# Computed minibinder designs against ribosomal silencing factor RsfS

The target is ribosomal silencing factor RsfS.

Target sequence: MTATDQALDALALAARAADSKGGDDLVALDVSGPLPFTDVFLLVSGNSERNVIAIADEIEDTLREAGVSTLRREGHSTGRWILLDFGDLVVHVFHPEDRLYYGLERLWLDCPAVPVAPLLAG

Starting binder sequence: MRKRRKLKRKYRDILWKAFTELQKDFLKLLAEVEDEEEYEALRELLYEAVKELIEKVEEAMEQ

Here is the predicted structure of the unmutated complex.
Amino acid sequence: MTATDQALDALALAARAADSKGGDDLVALDVSGPLPFTDVFLLVSGNSERNVIAIADEIEDTLREAGVSTLRREGHSTGRWILLDFGDLVVHVFHPEDRLYYGLERLWLDCPAVPVAPLLAG
Amino acid sequence: MRKRRKLKRKYRDILWKAFTELQKDFLKLLAEVEDEEEYEALRELLYEAVKELIEKVEEAMEQ
């Protein structure tokens, strides 16, 4: 199982939205092997609780304008670890302390990385 | 291989919720683990638990 073109299109939009709001340390993982309910995790760090919330809001707005609805949202009010479920894409927006504490990408280190830098070019 | 993504909305929601809770709990446990071998053993346990959860739900859907 591999990530679909639709998942990769959503990833590109989300990554650009995150970048536009100062998102840092963008990492994308193809989780379609172990998980049947989604294809890609996008991990993003904000620089503050307020910035984490702003990044999550921009991602939701950008994807909604492209016709991709948020199915589920968790943790939004905390600004520490916000989880956005778009179906084929799940976005994790972290405060830097929580990014380090949880080590989410270490948990999934066997999953292939999806290069993010090309998605931001152009 | 079968397209597990075509699991339907109610089963997907159940899996997503169970998975996110399991992942968060394991991440909290793993944050306390200093030994690399113990960390890897717990990480593998999570993978196995996730696989079992998925298999159980898929079996229920096929019946």

All structures and outcomes here are computed, not measured: binding is predicted from how a model rates each interface.

## L to F at position 46

This edit is predicted to strengthen binding by a large margin, and the design becomes the incumbent. Position 46 lies on the binder's second helix, where L46 packs against the target's L107. F46 keeps that contact and also reaches W108, probably because the larger aromatic ring covers more of this greasy helical patch. Nearby, the binder's Y47 gains a hydrogen bond to the backbone of L107, while Q23 no longer packs on L107. Further off, R4 forms a salt bridge with D39 and L7 packs on F37, so the gain may not belong to the ring alone.

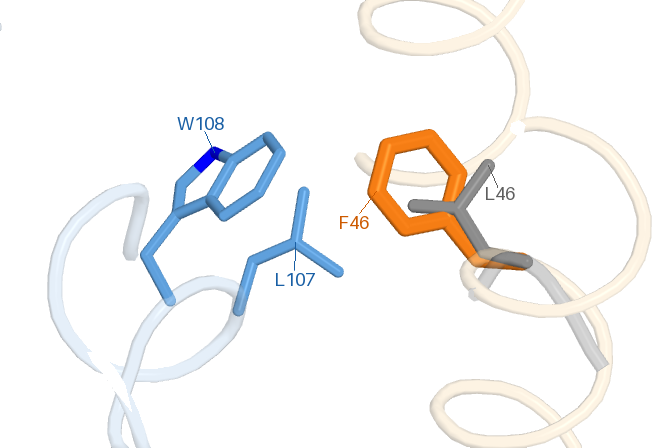
The edit L to F at position 46 beside target residues L107 and W108, with the old side chain in gray, the new one in orange and the target's residues in blue. Here and below, any dashes link polar atoms that lie close in one sampled model; the text follows the consensus of the predictions, so the two can differ.

## R to Y at position 43

Predicted affinity decreases, so R43 stays. On the second helix of the binder, R43 packs on the target's L107, hydrogen-bonds to that residue's backbone and forms a salt bridge with D110. Y43 still packs on L107 and hydrogen-bonds to D110, but it carries no charge to pair with that acid, which likely costs binding. The R4 salt bridge with D39 and the L7 packing on F37 also disappear in this model.

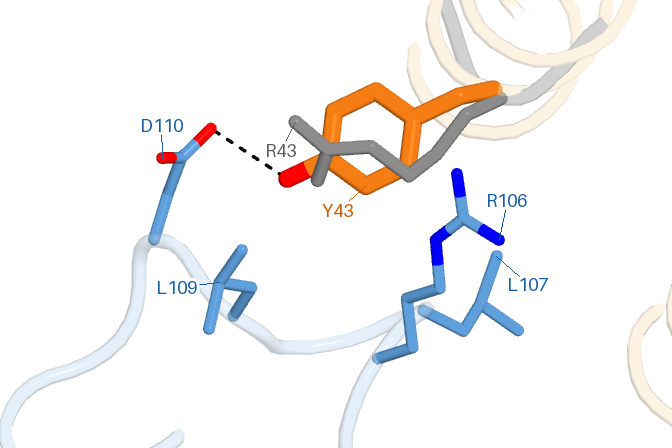
The edit R to Y at position 43, with target residues R106, L107, L109 and D110.

## W to V at position 16

The modelled interface improves, and V16 joins F46 in the new incumbent. W16, on the binder's first helix, packs on the target's F37, R72, L83, D85 and V90 and hydrogen-bonds to E74. V16 keeps only the packing on F37. The binder's D13 also loses its salt bridge with R72, though K17 now packs on that residue. The contacts do not explain this result: the smaller side chain touches much less of the target, yet the prediction favors it.

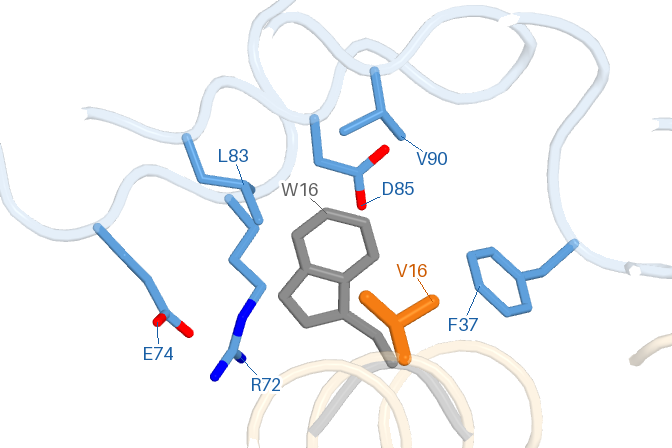
The edit W to V at position 16, with target residues F37, R72, E74, L83, D85 and V90.

## K to R at position 3

Predicted affinity is essentially unchanged, and the incumbent keeps K3. This residue sits in the loop before the binder's first helix, where it only grazes the target's M1. R3 has no lasting contact with the target. Both side chains are positively charged, and neither appears to have a firm partner here.

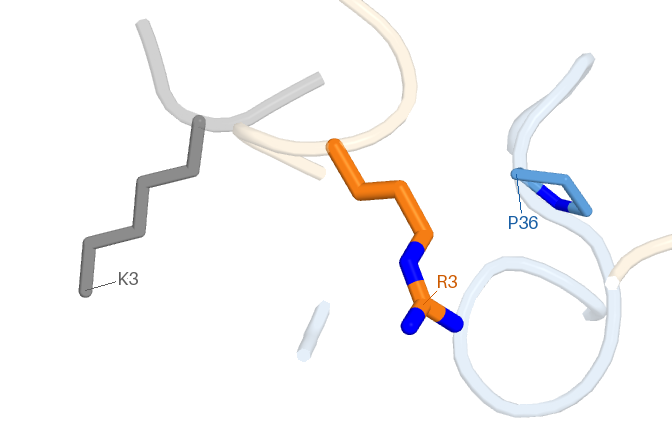
The edit K to R at position 3, with the old binder laid onto the new pose and target residue P36 drawn.

## R to K at position 5

The modelled interface holds level, and R5 is retained. In the starting design this loop residue forms salt bridges with the target's D39 and D88, but in the incumbent it has no stable contact. K5 merely brushes P36. Swapping one positive charge for another likely matters little where no acidic partner is engaged.

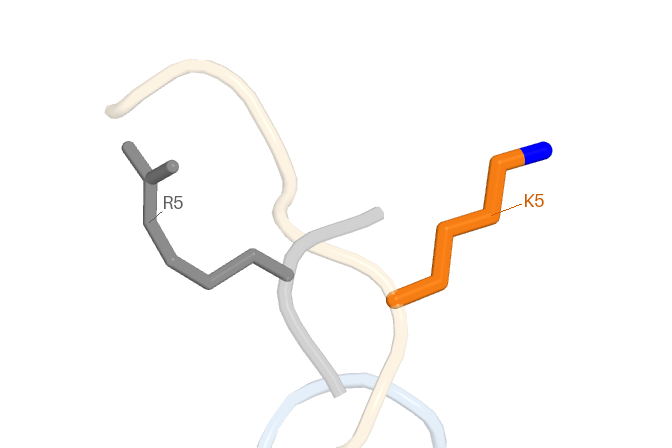
The edit R to K at position 5, where no target residue is close enough to be drawn.

## Y to F at position 47

This edit is predicted to leave binding about as it was, so Y47 remains. On the binder's second helix, Y47 packs on the target's W108 and hydrogen-bonds to the backbone of L107. F47 lacks the hydroxyl and loses that bond, but it packs on both L107 and W108. The added nonpolar contact may offset the lost polar one.

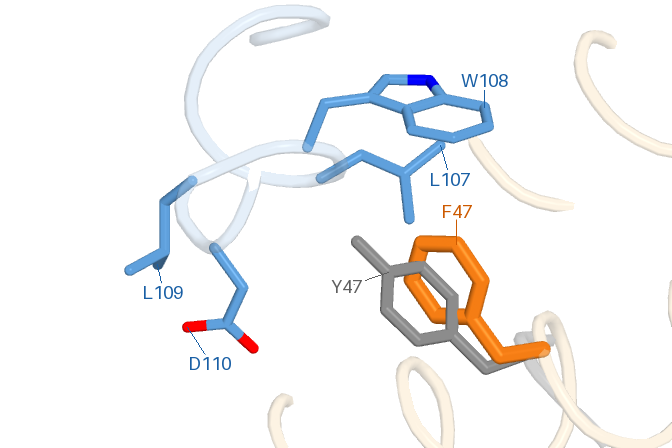
The edit Y to F at position 47, with target residues L107, W108, L109 and D110.

## K to R at position 17

There is no clear change in predicted affinity, and K17 stays in the incumbent. This residue of the first helix packs on the target's R72, and R17 does the same. Either way, a positive side chain lies against another positive one, so the edit probably neither adds nor removes a favorable charge pairing.

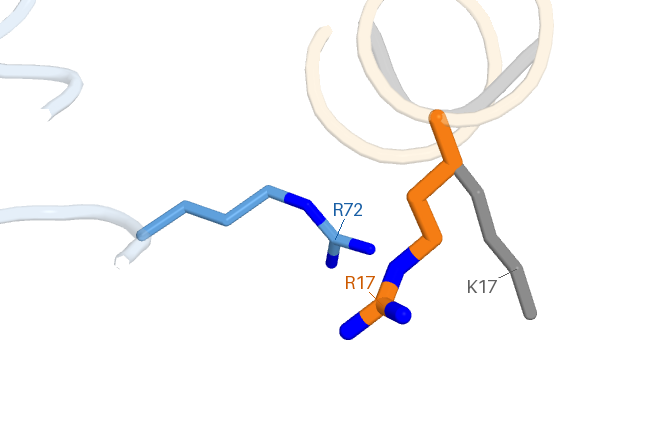
The edit K to R at position 17, with target residue R72.

## L to W at position 27

The modelled interface deteriorates sharply, and L27 is kept. Near the middle of the binder's first helix, L27 packs on the target's W81, Y102, L104 and L107. W27 holds on to W81 and L104, loses Y102 and L107, and picks up F94, L100 and G103, along with a hydrogen bond to the backbone of L100. The binder's A31 and E32 both lose their contacts with Y101. Tryptophan is probably too large for the space leucine fills, so its new contacts come at the expense of established ones.

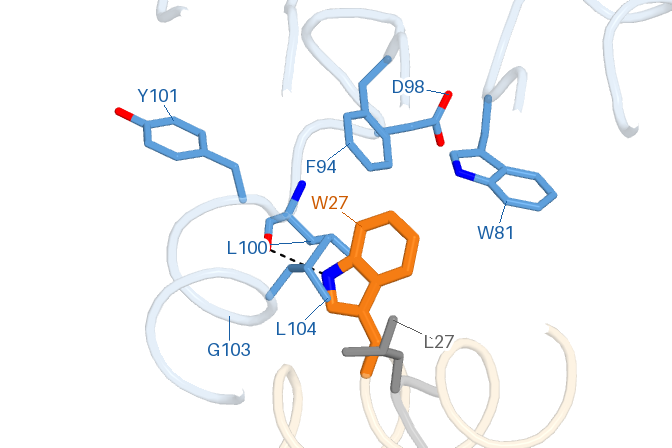
The edit L to W at position 27, with target residues W81, F94, D98, L100, Y101, G103 and L104.

## R to K at position 12

Predicted affinity decreases, and R12 remains. At the start of the binder's first helix, R12 packs on the target's F37, forms a salt bridge with D85 and hydrogen-bonds to the backbone of F37 and G87. K12 does little more than skim F37. Since lysine is also positively charged, charge alone does not seem to be enough; arginine's larger polar group can serve several partners at once. Elsewhere, T20 gains a hydrogen bond to R72 as K17 stops packing there.

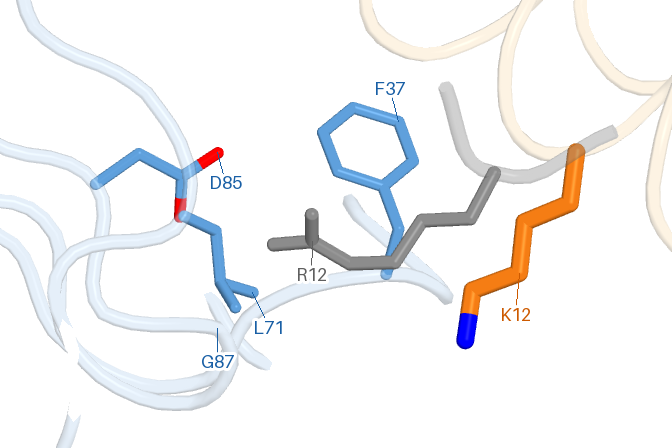
The edit R to K at position 12, with target residues F37, L71, D85 and G87.

## I to W at position 54

This edit is predicted to weaken binding greatly, so the incumbent retains I54. On the second helix, I54 packs on the target's P36. W54 packs on both P36 and F37, and other binder residues gain contacts too: K24 and K28 with Y102, and F26 with L107. Against that, L15 loses F37, F19 loses F41, and E32 loses its hydrogen bond to Y101. The bulk of tryptophan may shift the binder out of its earlier fit.

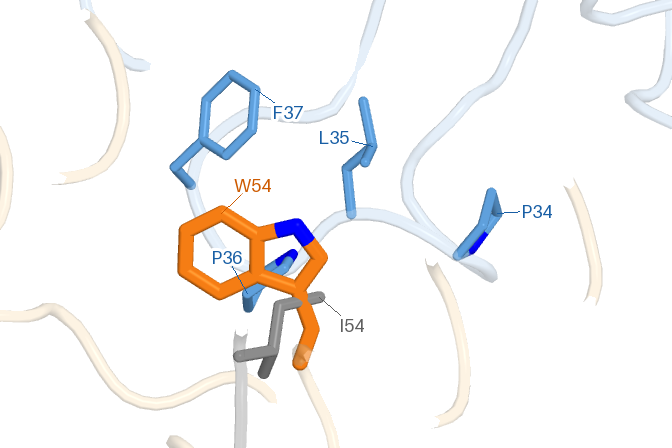
The edit I to W at position 54, with target residues P34, L35, P36 and F37.

## R to L at position 2

Predicted affinity stays about the same, and R2 is left in place. This residue near the start of the binder's leading loop has no stable contact with the target, and L2 only skims P36. Trading charge for a nonpolar side chain probably has little effect so far from any firm contact.

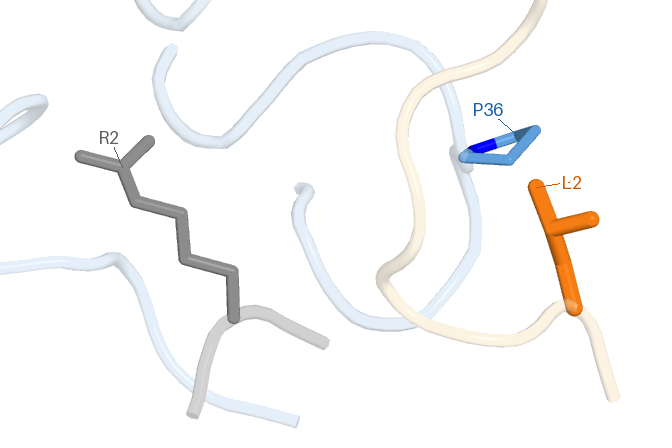
The edit R to L at position 2, with the old binder laid onto the new pose and target residue P36 drawn.

## L to Y at position 30

The modelled interface deteriorates, and L30 stays. On the binder's first helix, L30 makes only slight contact with the target's L107. Y30 packs on it properly, yet E32 loses its hydrogen bond to Y101. That loss may contribute, but the contacts do not fully account for the decline.

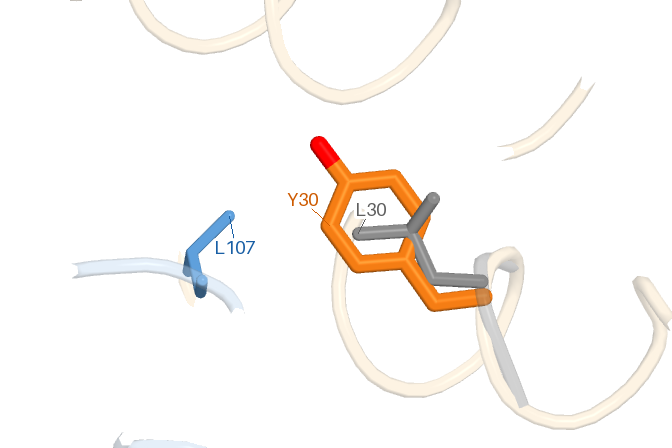
The edit L to Y at position 30, with target residue L107.

## R to F at position 12

A second edit at this position is also predicted to weaken binding, and R12 is kept again. F12 preserves the packing on the target's F37 but gives up the salt bridge with D85 and the hydrogen bonds to the backbone of F37 and G87. Phenylalanine can supply nonpolar contact but not charge, which suggests that packing alone cannot replace what arginine does here.

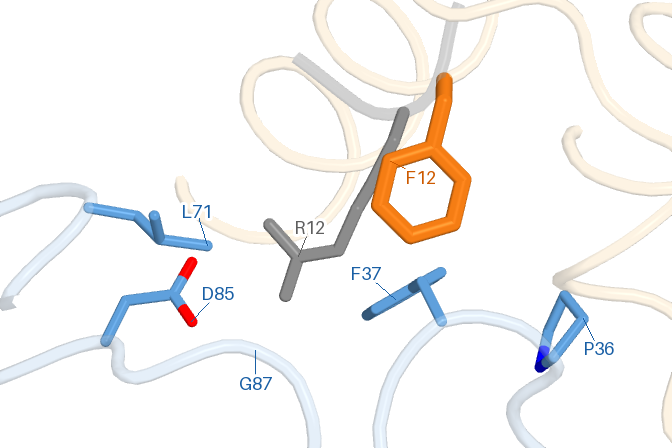
The edit R to F at position 12, with target residues P36, F37, L71, D85 and G87.

## K to S at position 3

Predicted affinity barely moves, as with arginine at this position, and K3 remains. S3 is small and uncharged, and it loses the faint contact with the target's M1. E32 also loses its hydrogen bond to Y101 in this model. The loop position seems to demand neither length nor charge.

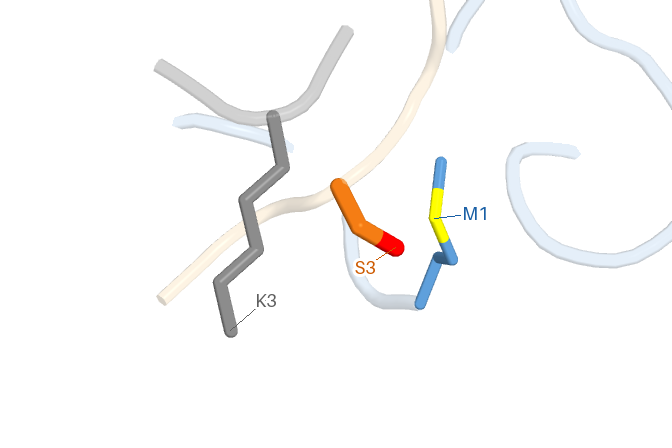
The edit K to S at position 3, with target residue M1.

## L to Y at position 15

Binding is predicted to weaken by a large margin, so L15 stays. This residue of the first helix packs on the target's P36 and F37, and Y15 packs on the same pair. The listed contacts therefore do not explain the drop, although K17 now sits close to the like-charged R72. One possibility is that tyrosine's extra size and polar hydroxyl suit this nonpolar spot poorly.

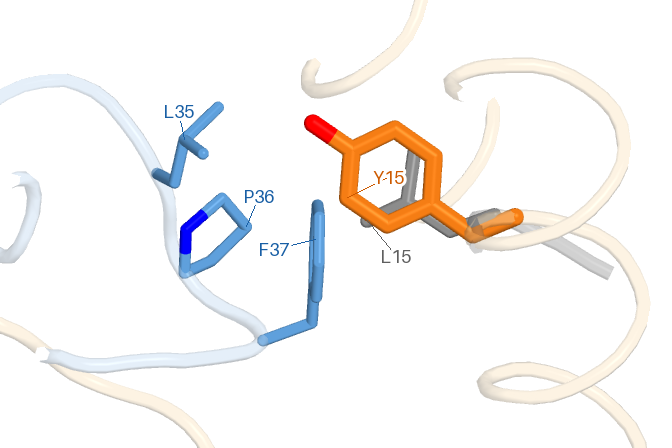
The edit L to Y at position 15, with target residues L35, P36 and F37.

## F to M at position 19

Predicted affinity decreases, and F19 is retained. On the binder's first helix, F19 packs on the target's L35, F37, F41 and W108. M19 reaches only L35 and F37. Methionine is nonpolar but has no aromatic ring, and it likely covers this largely aromatic surface less completely.

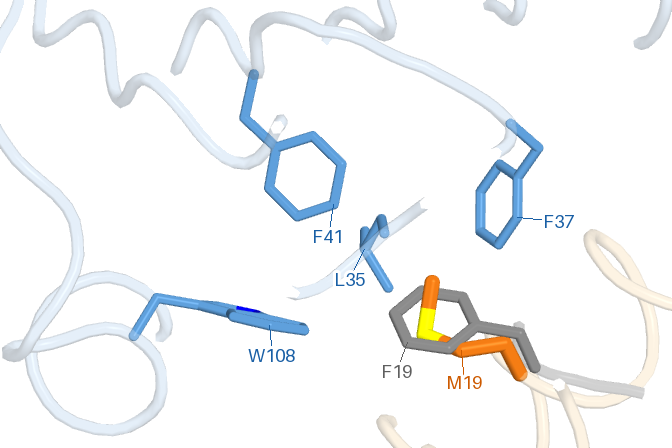
The edit F to M at position 19, with target residues L35, F37, F41 and W108.

## Y to Q at position 39

The modelled interface deteriorates, and the incumbent keeps Y39. On the second helix, Y39 packs on the target's R106, whereas Q39 has no stable contact. Glutamine lacks the aromatic ring that probably makes this packing worthwhile. Around it, R43 loses its hydrogen bond to the backbone of L107 but packs on L109, L30 packs on L107, and K17 comes close to the like-charged R72.

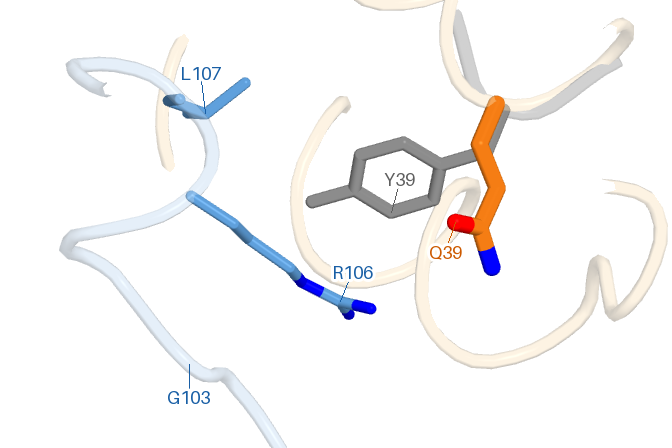
The edit Y to Q at position 39, with target residues G103, R106 and L107.

## The overall best design

The best design carries two edits, L to F at position 46 and W to V at position 16. It is predicted to bind far better than the starting design.

Final binder sequence: MRKRRKLKRKYRDILVKAFTELQKDFLKLLAEVEDEEEYEALRELFYEAVKELIEKVEEAMEQ

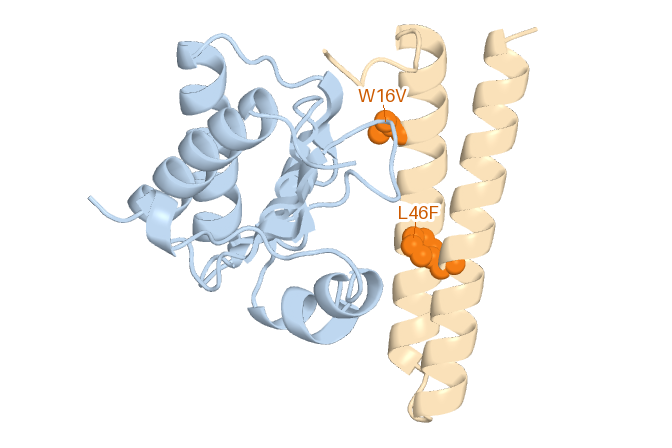
The whole final complex, with the target in pale blue, the binder in pale orange and the side chains that differ from the start shown as orange spheres.

## What this target wants from a binder

The predictions favor a nonpolar core with a few well-placed charges. Against L107 and W108, they prefer phenylalanine at position 46. Position 19 also favors phenylalanine, facing L35, F37, F41 and W108. Leucine at 27 and 15 and isoleucine at 54 fare far better than the larger aromatics tried there, and leucine at 30 is also preferred to tyrosine. Valine outranks tryptophan at 16, though the contacts do not show why.

Arginine is favored at position 12, where both lysine and phenylalanine do worse, and at 43, near L107 and D110, where tyrosine does worse. At 39, tyrosine is preferred to glutamine beside R106.

Positions 2, 3 and 5 in the leading loop, along with 17 and 47, tolerate the edits tried, so they offer room for other needs. The main things to avoid are oversized side chains where a compact one already fits, and the loss of an arginine that holds several polar contacts. New contacts are not a reliable guide by themselves: tryptophan at 27 and 54 gains some and is still predicted to bind far worse.